The target was a peptidyl-prolyl cis-trans isomerase from Methanofollis.

Target sequence: MSDQAVHGSTVTLHYTGTLEDGRVFGATTESDPLVLIIGGGEYLRAFEEALVGMAPGEKKSFTIDPEKAYGQWQEGLVAEVPRTVFGPGPAPEPGSSFLAELTEGEKVPVRVAAVTEETVVIDANHPLAGEILCFEVEVVSVS

Starting binder sequence: SLASFRPPRRRRVSEREYWRYVDEGSSLRNRARAENAMRRIAVAARIQQAQARPRRGESPREQRRRIAALLRELERLRAEAQ

Here is the predicted structure of the unmutated complex.
Amino acid sequence: MSDQAVHGSTVTLHYTGTLEDGRVFGATTESDPLVLIIGGGEYLRAFEEALVGMAPGEKKSFTIDPEKAYGQWQEGLVAEVPRTVFGPGPAPEPGSSFLAELTEGEKVPVRVAAVTEETVVIDANHPLAGEILCFEVEVVSVS
Amino acid sequence: SLASFRPPRRRRVSEREYWRYVDEGSSLRNRARAENAMRRIAVAARIQQAQARPRRGESPREQRRRIAALLRELERLRAEAQ
């Protein structure tokens, strides 16, 4: 007697998430499935909603557009700073990660997008901003 | 001071710590606050760049006006975060 998942169900599942170009951005392992409550708000709403109606053993493929995922990439979240902000020593490498600490105490994850001799470009966009997220899921259990 | 803004500190972090902050900020409860903080970092960076270097053809008065506009934007974002 297999119940279909509904709002409020606890679902155990496996997934693989890829970008349109095939790069994997996340996946479960066989020994470590994902457990979530549909409507719990811990995951993207569109991801949780895609599970409604699924039964144990069922597989599904779906995509989530940026508007329902991590939003569009925003040029306003990219900024150029003088290299001196990083202090003496070698410039940071492109792709390296930093926490920018606001005077109010908040910490913002940023990545270095580019480096010149005089400046560093920092990017505070979510790493998946602007991406269509492609999911393949398999429900293990519903309770 | 003439510029009441203090630039944010930057400290290198591991990939694991970076993603922890990214994931925390992406939750529905935190998303608007995280976006505001990200915008404040970007505006702060633009202030530092504007202070360090005028644009091509920009007079000192135009540079000061541009910095003043960025400072007002930062102040608006701070008010929204409260």

All structures and outcomes described here are computational predictions, and none was measured in an experiment.

The first variant, I41V+Q48M, changed the binder's second helix, where Ile41 lay against the target's Ala100, Leu102 and Val108, and Gln48 grazed its Val81, Pro82 and Val85. The pair came out far ahead in the prediction and became the best design so far. Val41 kept the same partners, while Met48 lightly touched Pro82 and Val85. A smaller side chain may have let the helix settle, and methionine may have suited its nonpolar neighbors better than glutamine, but neither mutation was tried alone.

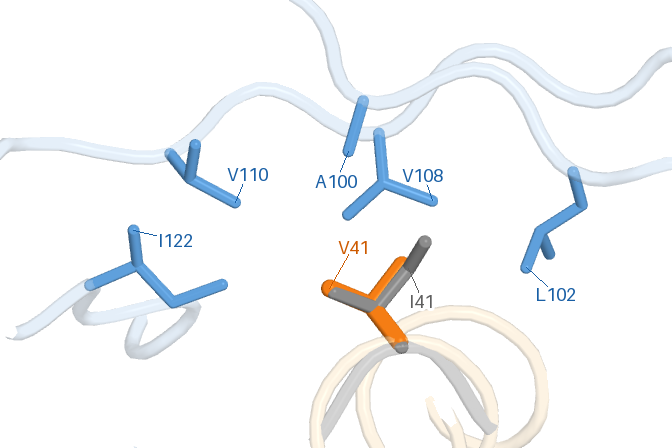
I41V beside Ala100, Leu102 and Val108, with the old side chain gray, the new one orange and target residues blue. Only one of the repeated predictions is pictured each time, with dashes for its possible hydrogen bonds; some don't hold up in repeat predictions, and the text doesn't count them.

M38R replaced a methionine in the same helix that rested on the target's Leu77 and Ala124. It ranked far lower and was dropped. Arg38 hydrogen-bonded to the Ala124 backbone and touched target His126 but left Leu77, and binder contacts with target Glu104 and Pro82 disappeared. Accommodating arginine in this design probably shifted the binder at a cost elsewhere.

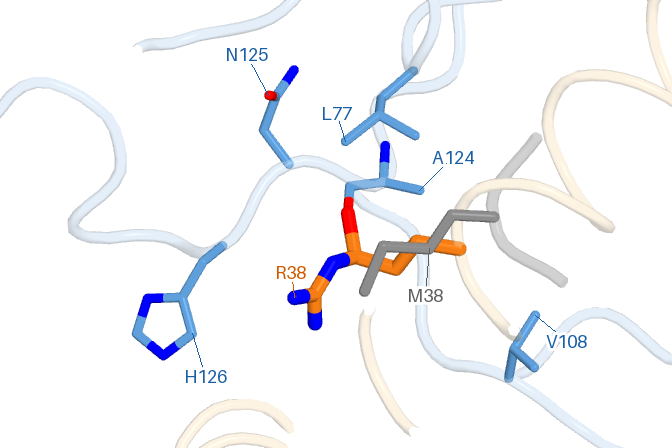
M38R among target Leu77, Ala124 and His126.

In R39S+A45Y, also on the second helix, the original Arg39 leaned on target Leu77, while Ala45 just reached target Ala79, Glu80, Val81 and Ile122. The combination was predicted to be severely damaging and was discarded. The binder could no longer be placed reliably. Tyrosine may have been too large for the space, though losing the arginine's packing could also have mattered.

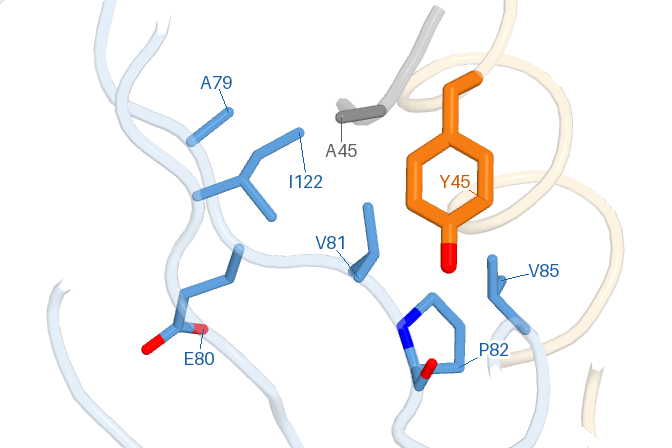
A45Y, laid onto the earlier design's pose, near target Ala79, Glu80, Val81 and Ile122.

M38F+R40H altered Met38, over target Leu77 and Ala124, and Arg40, which touched target Leu102 and formed salt bridges with Glu104 and Glu106. This variant fell far behind in the prediction and was not kept. No dependable binding arrangement emerged. Histidine, shorter and mostly neutral, would be a poor partner for the glutamates, and a rigid phenylalanine might not fit, so either could have been responsible.

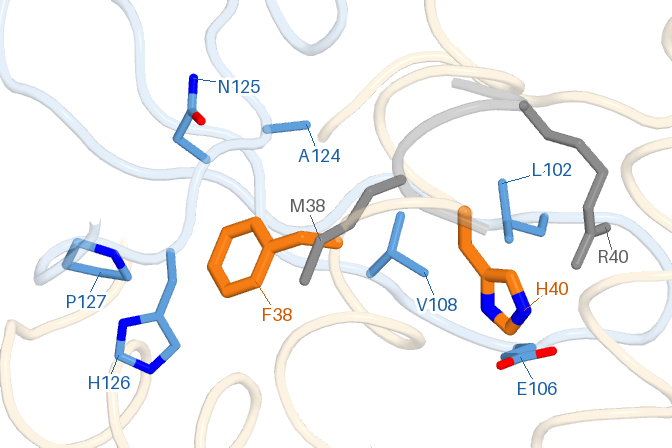
M38F+R40H with target Leu102, Glu106, Val108 and Ala124.

P7M+R33Y replaced a loop proline that brushed target Val85 and a second-helix arginine paired with target Glu106. The ranking hardly moved, and the best design so far stood. Met7 found no steady partner, whereas Tyr33 lay against Glu106 and hydrogen-bonded to it, perhaps compensating for the salt bridge.

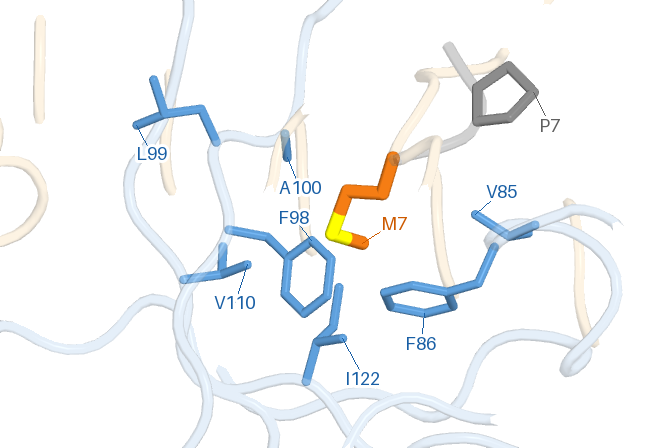
P7M near target Val85, Phe86 and Phe98, with the old binder laid onto the new pose.

Next came F5I+A37I. The binder's loop residue Phe5 skimmed target Thr103, and Ala37 in the second helix made slight contact with target Leu102, Glu106 and Val108. The variant ranked much lower and was set aside. With no trustworthy model of the complex, the cause remained uncertain, although a branched isoleucine at 37 could have crowded the helix away from the target.

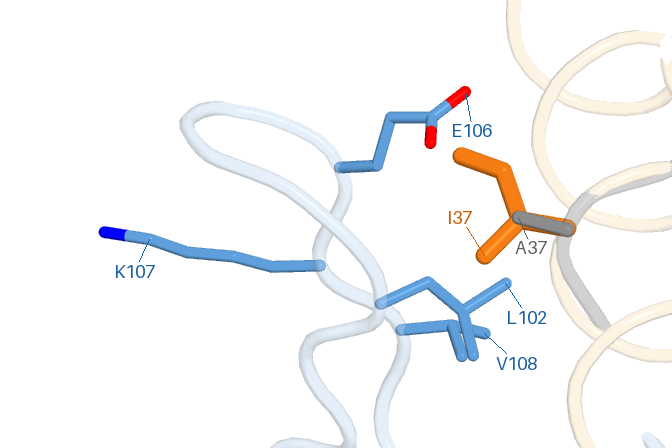
A37I facing target Leu102, Glu106 and Val108.

R10Y+L28E changed two binder residues without stable target contacts, Arg10 in the strand and Leu28 at the start of the second helix. It was predicted to be advantageous, and both mutations were carried forward. Tyr10 nestled among the target's Val85, Phe86, Ala100, Val110 and Ile122, binder Arg12 gained contact with target Phe98, and Glu28 only grazed target Gly41. Filling a hydrophobic patch with an aromatic ring seemed the likelier explanation, but the two mutations were not separated.

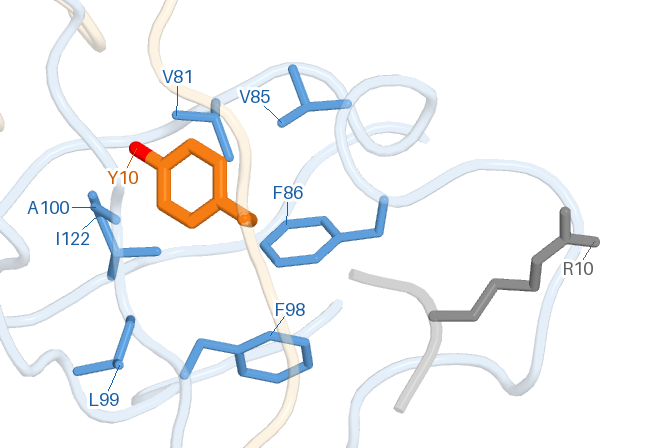
R10Y among target Val85, Phe86, Ala100 and Ile122, with the old binder laid onto the new pose.

R12E reversed the charge of a strand residue that formed a salt bridge with target Glu93 and lay across target Phe98. It was predicted to be tolerated, with no gain, and was not adopted. Glu12 lost the bridge but still touched Phe98, suggesting that the charge pair contributed little.

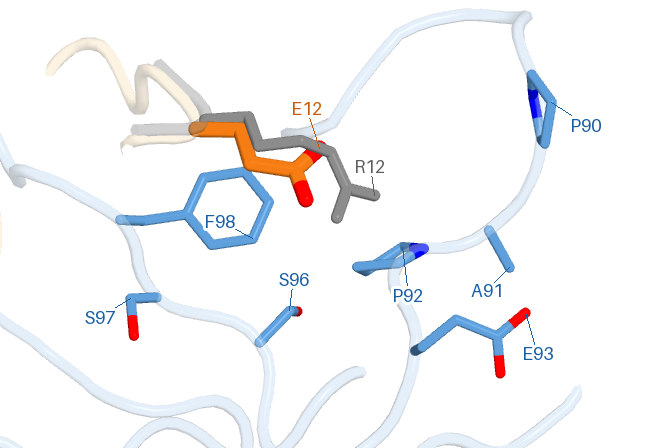
R12E beside target Glu93 and Phe98.

With R6L, the mutation fell on a binder loop arginine resting against target Thr103. The variant came out level in the prediction, so Arg6 stayed. Leucine made the same contact, which apparently did not require a positive charge.

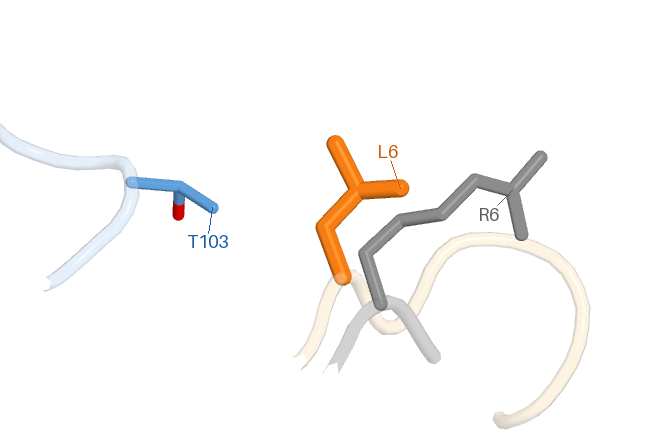
R6L next to target Thr103.

R12I+A37Y combined a change at Arg12, the partner of target Glu93 and Phe98, with one at Ala37, now against target Glu106. It ranked alongside the best design so far without replacing it. Ile12 kept only Phe98, while Tyr37 spread over target Leu102, Glu106 and Val108. Contacts with target Asn125 and Glu104 were lost elsewhere, possibly offsetting that packing. Since tyrosine fitted, size at 37 was unlikely to explain F5I+A37I by itself; branching or the loss of Phe5 remained plausible.

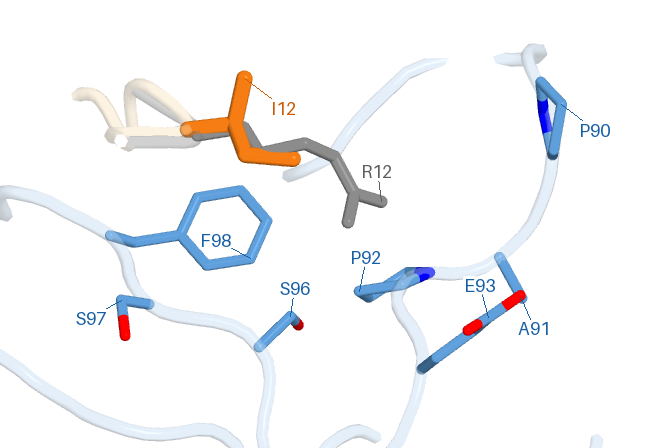
R12I with target Glu93, Ser97 and Phe98.

R12M+R33F removed two binder arginines, Arg12 by target Glu93 and Phe98, and Arg33, salt-bridged to target Glu106. The prediction was essentially unchanged, and neither mutation was retained. Met12 lay on Phe98 and Phe33 on Glu106. Both salt bridges went, as did one between binder Arg11 and target Glu101, so these charge pairs seemed dispensable while packing persisted.

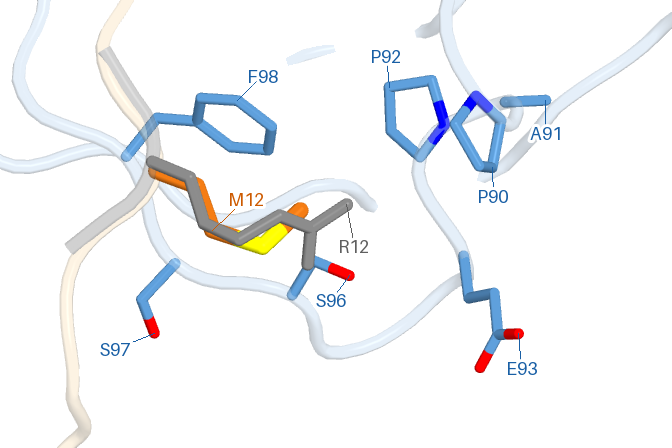
R12M near target Pro92, Glu93 and Phe98.

M38R was then tried on the design carrying Tyr10 and Glu28, in which Met38 touched the target's Leu77, Ala124 and Asn125. It ranked higher and became the best design so far. Arg38 kept those partners and added target Val108. Further along, binder Glu28 gained hydrogen bonds to the backbone of target Tyr43 and Arg45, and binder Arg29 settled against target Gly41. The same mutation had been very damaging in the earlier prediction, so R10Y+L28E had probably changed how the binder could seat itself around the arginine.

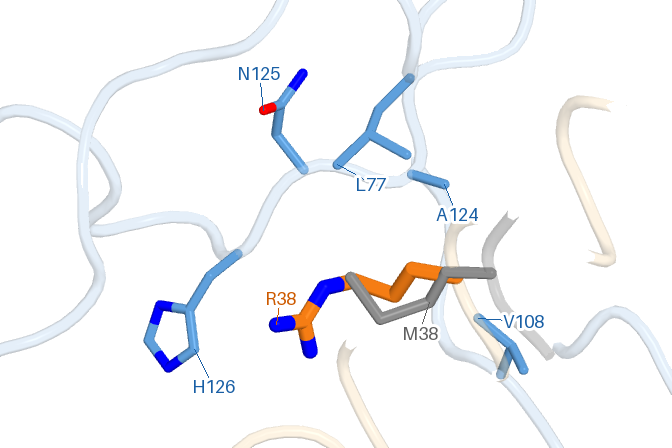
M38R with target Leu77, Val108, Ala124 and Asn125.

V13K altered the residue just beyond the binder's strand, where valine shared a backbone hydrogen bond with target Ser97 and fitted against Ser97, Phe98 and Leu99. The variant came out far behind in the prediction and was rejected. No reliable placement was found for it. A long, charged lysine presumably could not replace the compact valine that supported the end of the strand pairing.

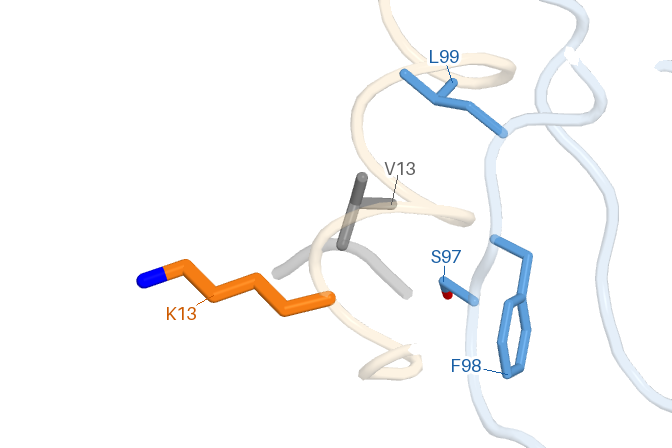
V13K, laid onto the earlier design's pose, against target Ser97, Phe98 and Leu99.

R31N+E35Q changed two hydrogen-bonding residues of the second helix: Arg31 reached the backbone of target Ala69, and Glu35 reached target Gln74. It ranked about the same and was not taken forward. Both new amides made only glancing contacts, while binder Arg38 gained hydrogen bonds to the backbone of target Ala124 and Asn125 and shifted its packing from Asn125 to His126. That rearrangement may have balanced the losses.

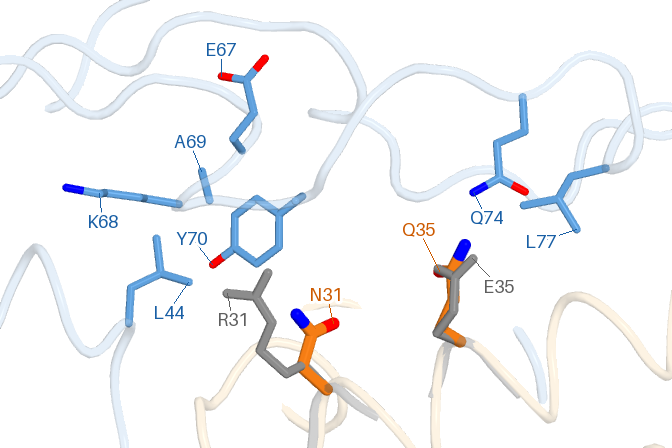
R31N+E35Q near target Ala69, Tyr70, Gln74 and Leu77.

In R33L+A45G, the binder gave up Arg33, paired with target Glu106, and Ala45, loosely bordered by target Ala79, Glu80, Val81 and Ile122. The pair was predicted to be tolerated but was not kept. Leu33 and Gly45 scarcely touched the target. Elsewhere, contacts with target Gln74 and Val81 appeared as others with Leu102, Glu101 and Glu93 vanished. Tolerance of glycine fitted the idea that position 45 mainly needed to stay small.

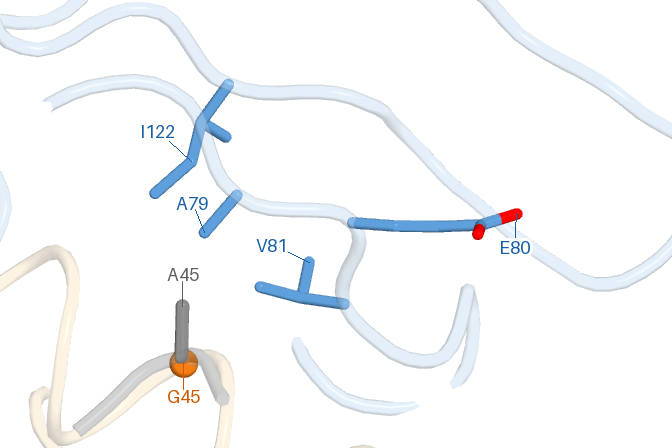
A45G opposite target Ala79, Glu80, Val81 and Ile122.

E28D+M48Y revisited two earlier mutations. Binder Glu28 hydrogen-bonded to the backbone of target Gly41, Tyr43 and Arg45 and formed a salt bridge with Arg45, while Met48 covered target Pro82 and Val85. The variant finished level in the prediction, leaving Glu28 and Met48 in place. Asp28 preserved the salt bridge and the bonds to Gly41 and Tyr43, and Tyr48 covered the same nonpolar pair, so each seemed to do its predecessor's job.

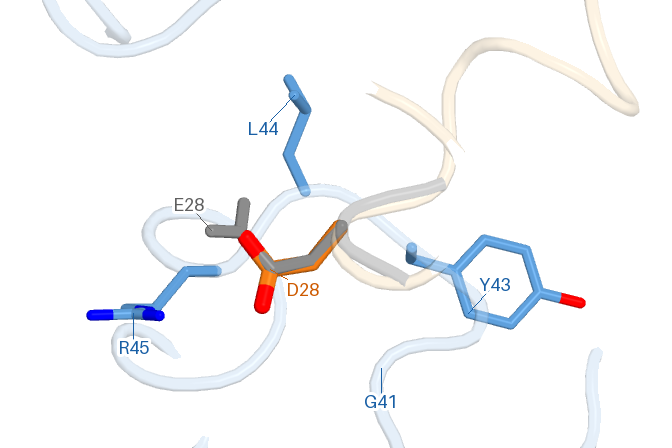
E28D alongside target Gly41, Tyr43 and Arg45.

Y21L+A52W replaced Tyr21 in the first helix, lying on target Leu99, Lys107 and Pro109, and Ala52 in the second, touching target Pro82. Its rank was much the same, and it was passed over. Leu21 lost Lys107, whereas Trp52 extended to target Glu118 and Thr119. Some packing around the binder's strand also disappeared, and gains and losses may have cancelled.

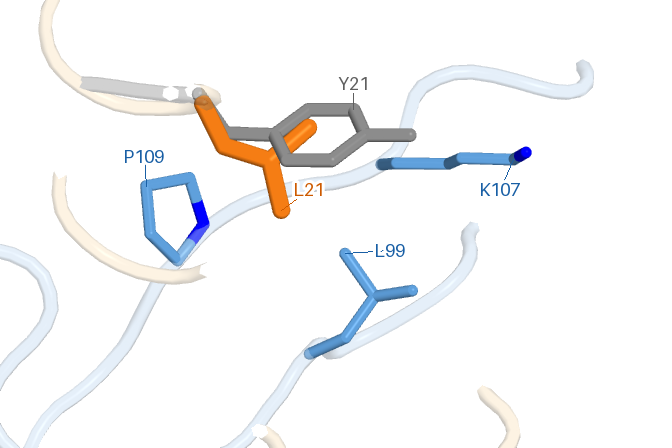
Y21L over target Leu99, Lys107 and Pro109.

S27R+E28Q changed the binder's loop residue Ser27, against target Glu42, and its neighbor Glu28, engaged with target Gly41, Tyr43 and Arg45. It ranked neither clearly higher nor lower and was not adopted. Arg27 formed a salt bridge with Glu42, as did binder Arg29, which let go of target Gly40 and Gly41. Gln28 still hydrogen-bonded to Gly41, Tyr43 and Arg45, suggesting that this region accepted more than one polar network.

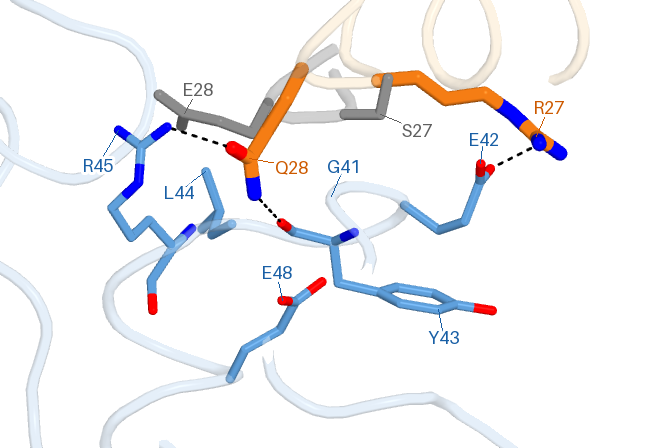
S27R+E28Q with target Gly41, Glu42, Tyr43 and Arg45.

R12K+E17M exchanged Arg12, on target Glu93 and Phe98, and the first helix's Glu17, which brushed target Leu99. The predicted effect was neutral, and the best design so far remained. Lys12 kept Phe98 without the salt bridge, like every other replacement there, and Met17 was probably too peripheral to gain much from Leu99.

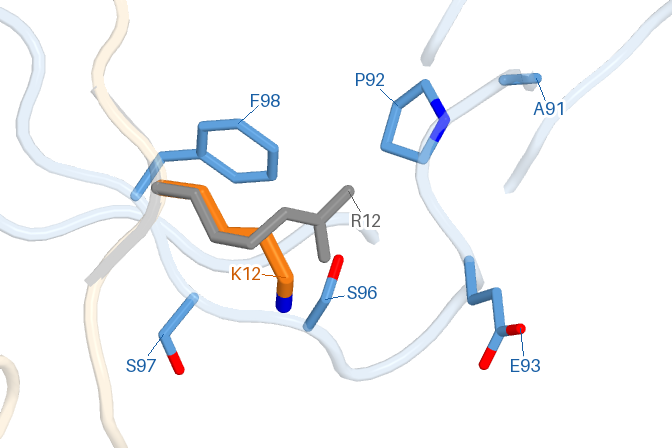
R12K by target Glu93 and Phe98.

The best design overall carried R10Y+L28E+M38R+I41V+Q48M. It ranked far higher than the starting binder, and its interface was predicted with confidence.

Final binder sequence: SLASFRPPRYRRVSEREYWRYVDEGSSERNRARAENARRRVAVAARIMQAQARPRRGESPREQRRRIAALLRELERLRAEAQ

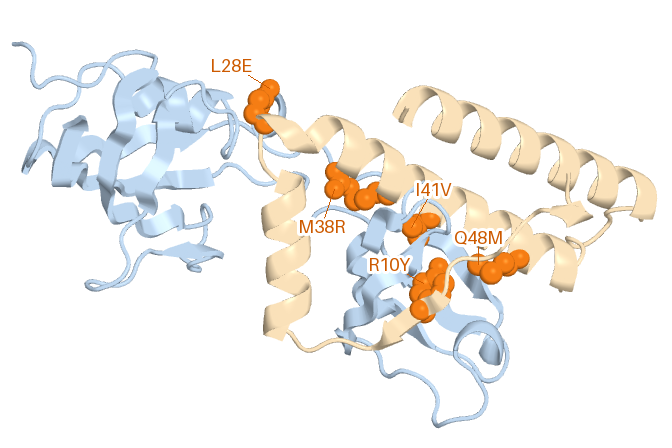
The final complex, with the target pale blue, the binder pale orange and side chains that differ from the start as orange spheres.

For this target, the predictions favored a binder whose residues 9, 11 and 13 paired through their backbone with the target strand from Ser97 to Glu101, with a compact valine at 13 and an aromatic ring at 10 in the patch around target Phe86. Binder Tyr18, Trp19, Tyr21 and Val22 covered the surface around target Pro109 and Pro127, though only 21 was varied. On the second helix, the favored arrangement had valine at 41, methionine or tyrosine at 48, a small residue at 45, and a polar residue at 28 beside target Gly41 to Arg45. Arginine at 38 was favored only once Tyr10 and Glu28 were present.

Binder positions 6, 12 and 33 accepted varied chemistry, and the salt bridges at 12 and 33 appeared optional. The clearest thing to avoid was lysine at 13. The predictions also strongly disfavored R39S+A45Y, M38F+R40H and F5I+A37I. Although those pairs were never separated, they argued for keeping binder Arg39 on target Leu77 and Arg40 beside target Glu104 and Glu106, and for caution with bulk at 45, phenylalanine at 38 or isoleucine at 37.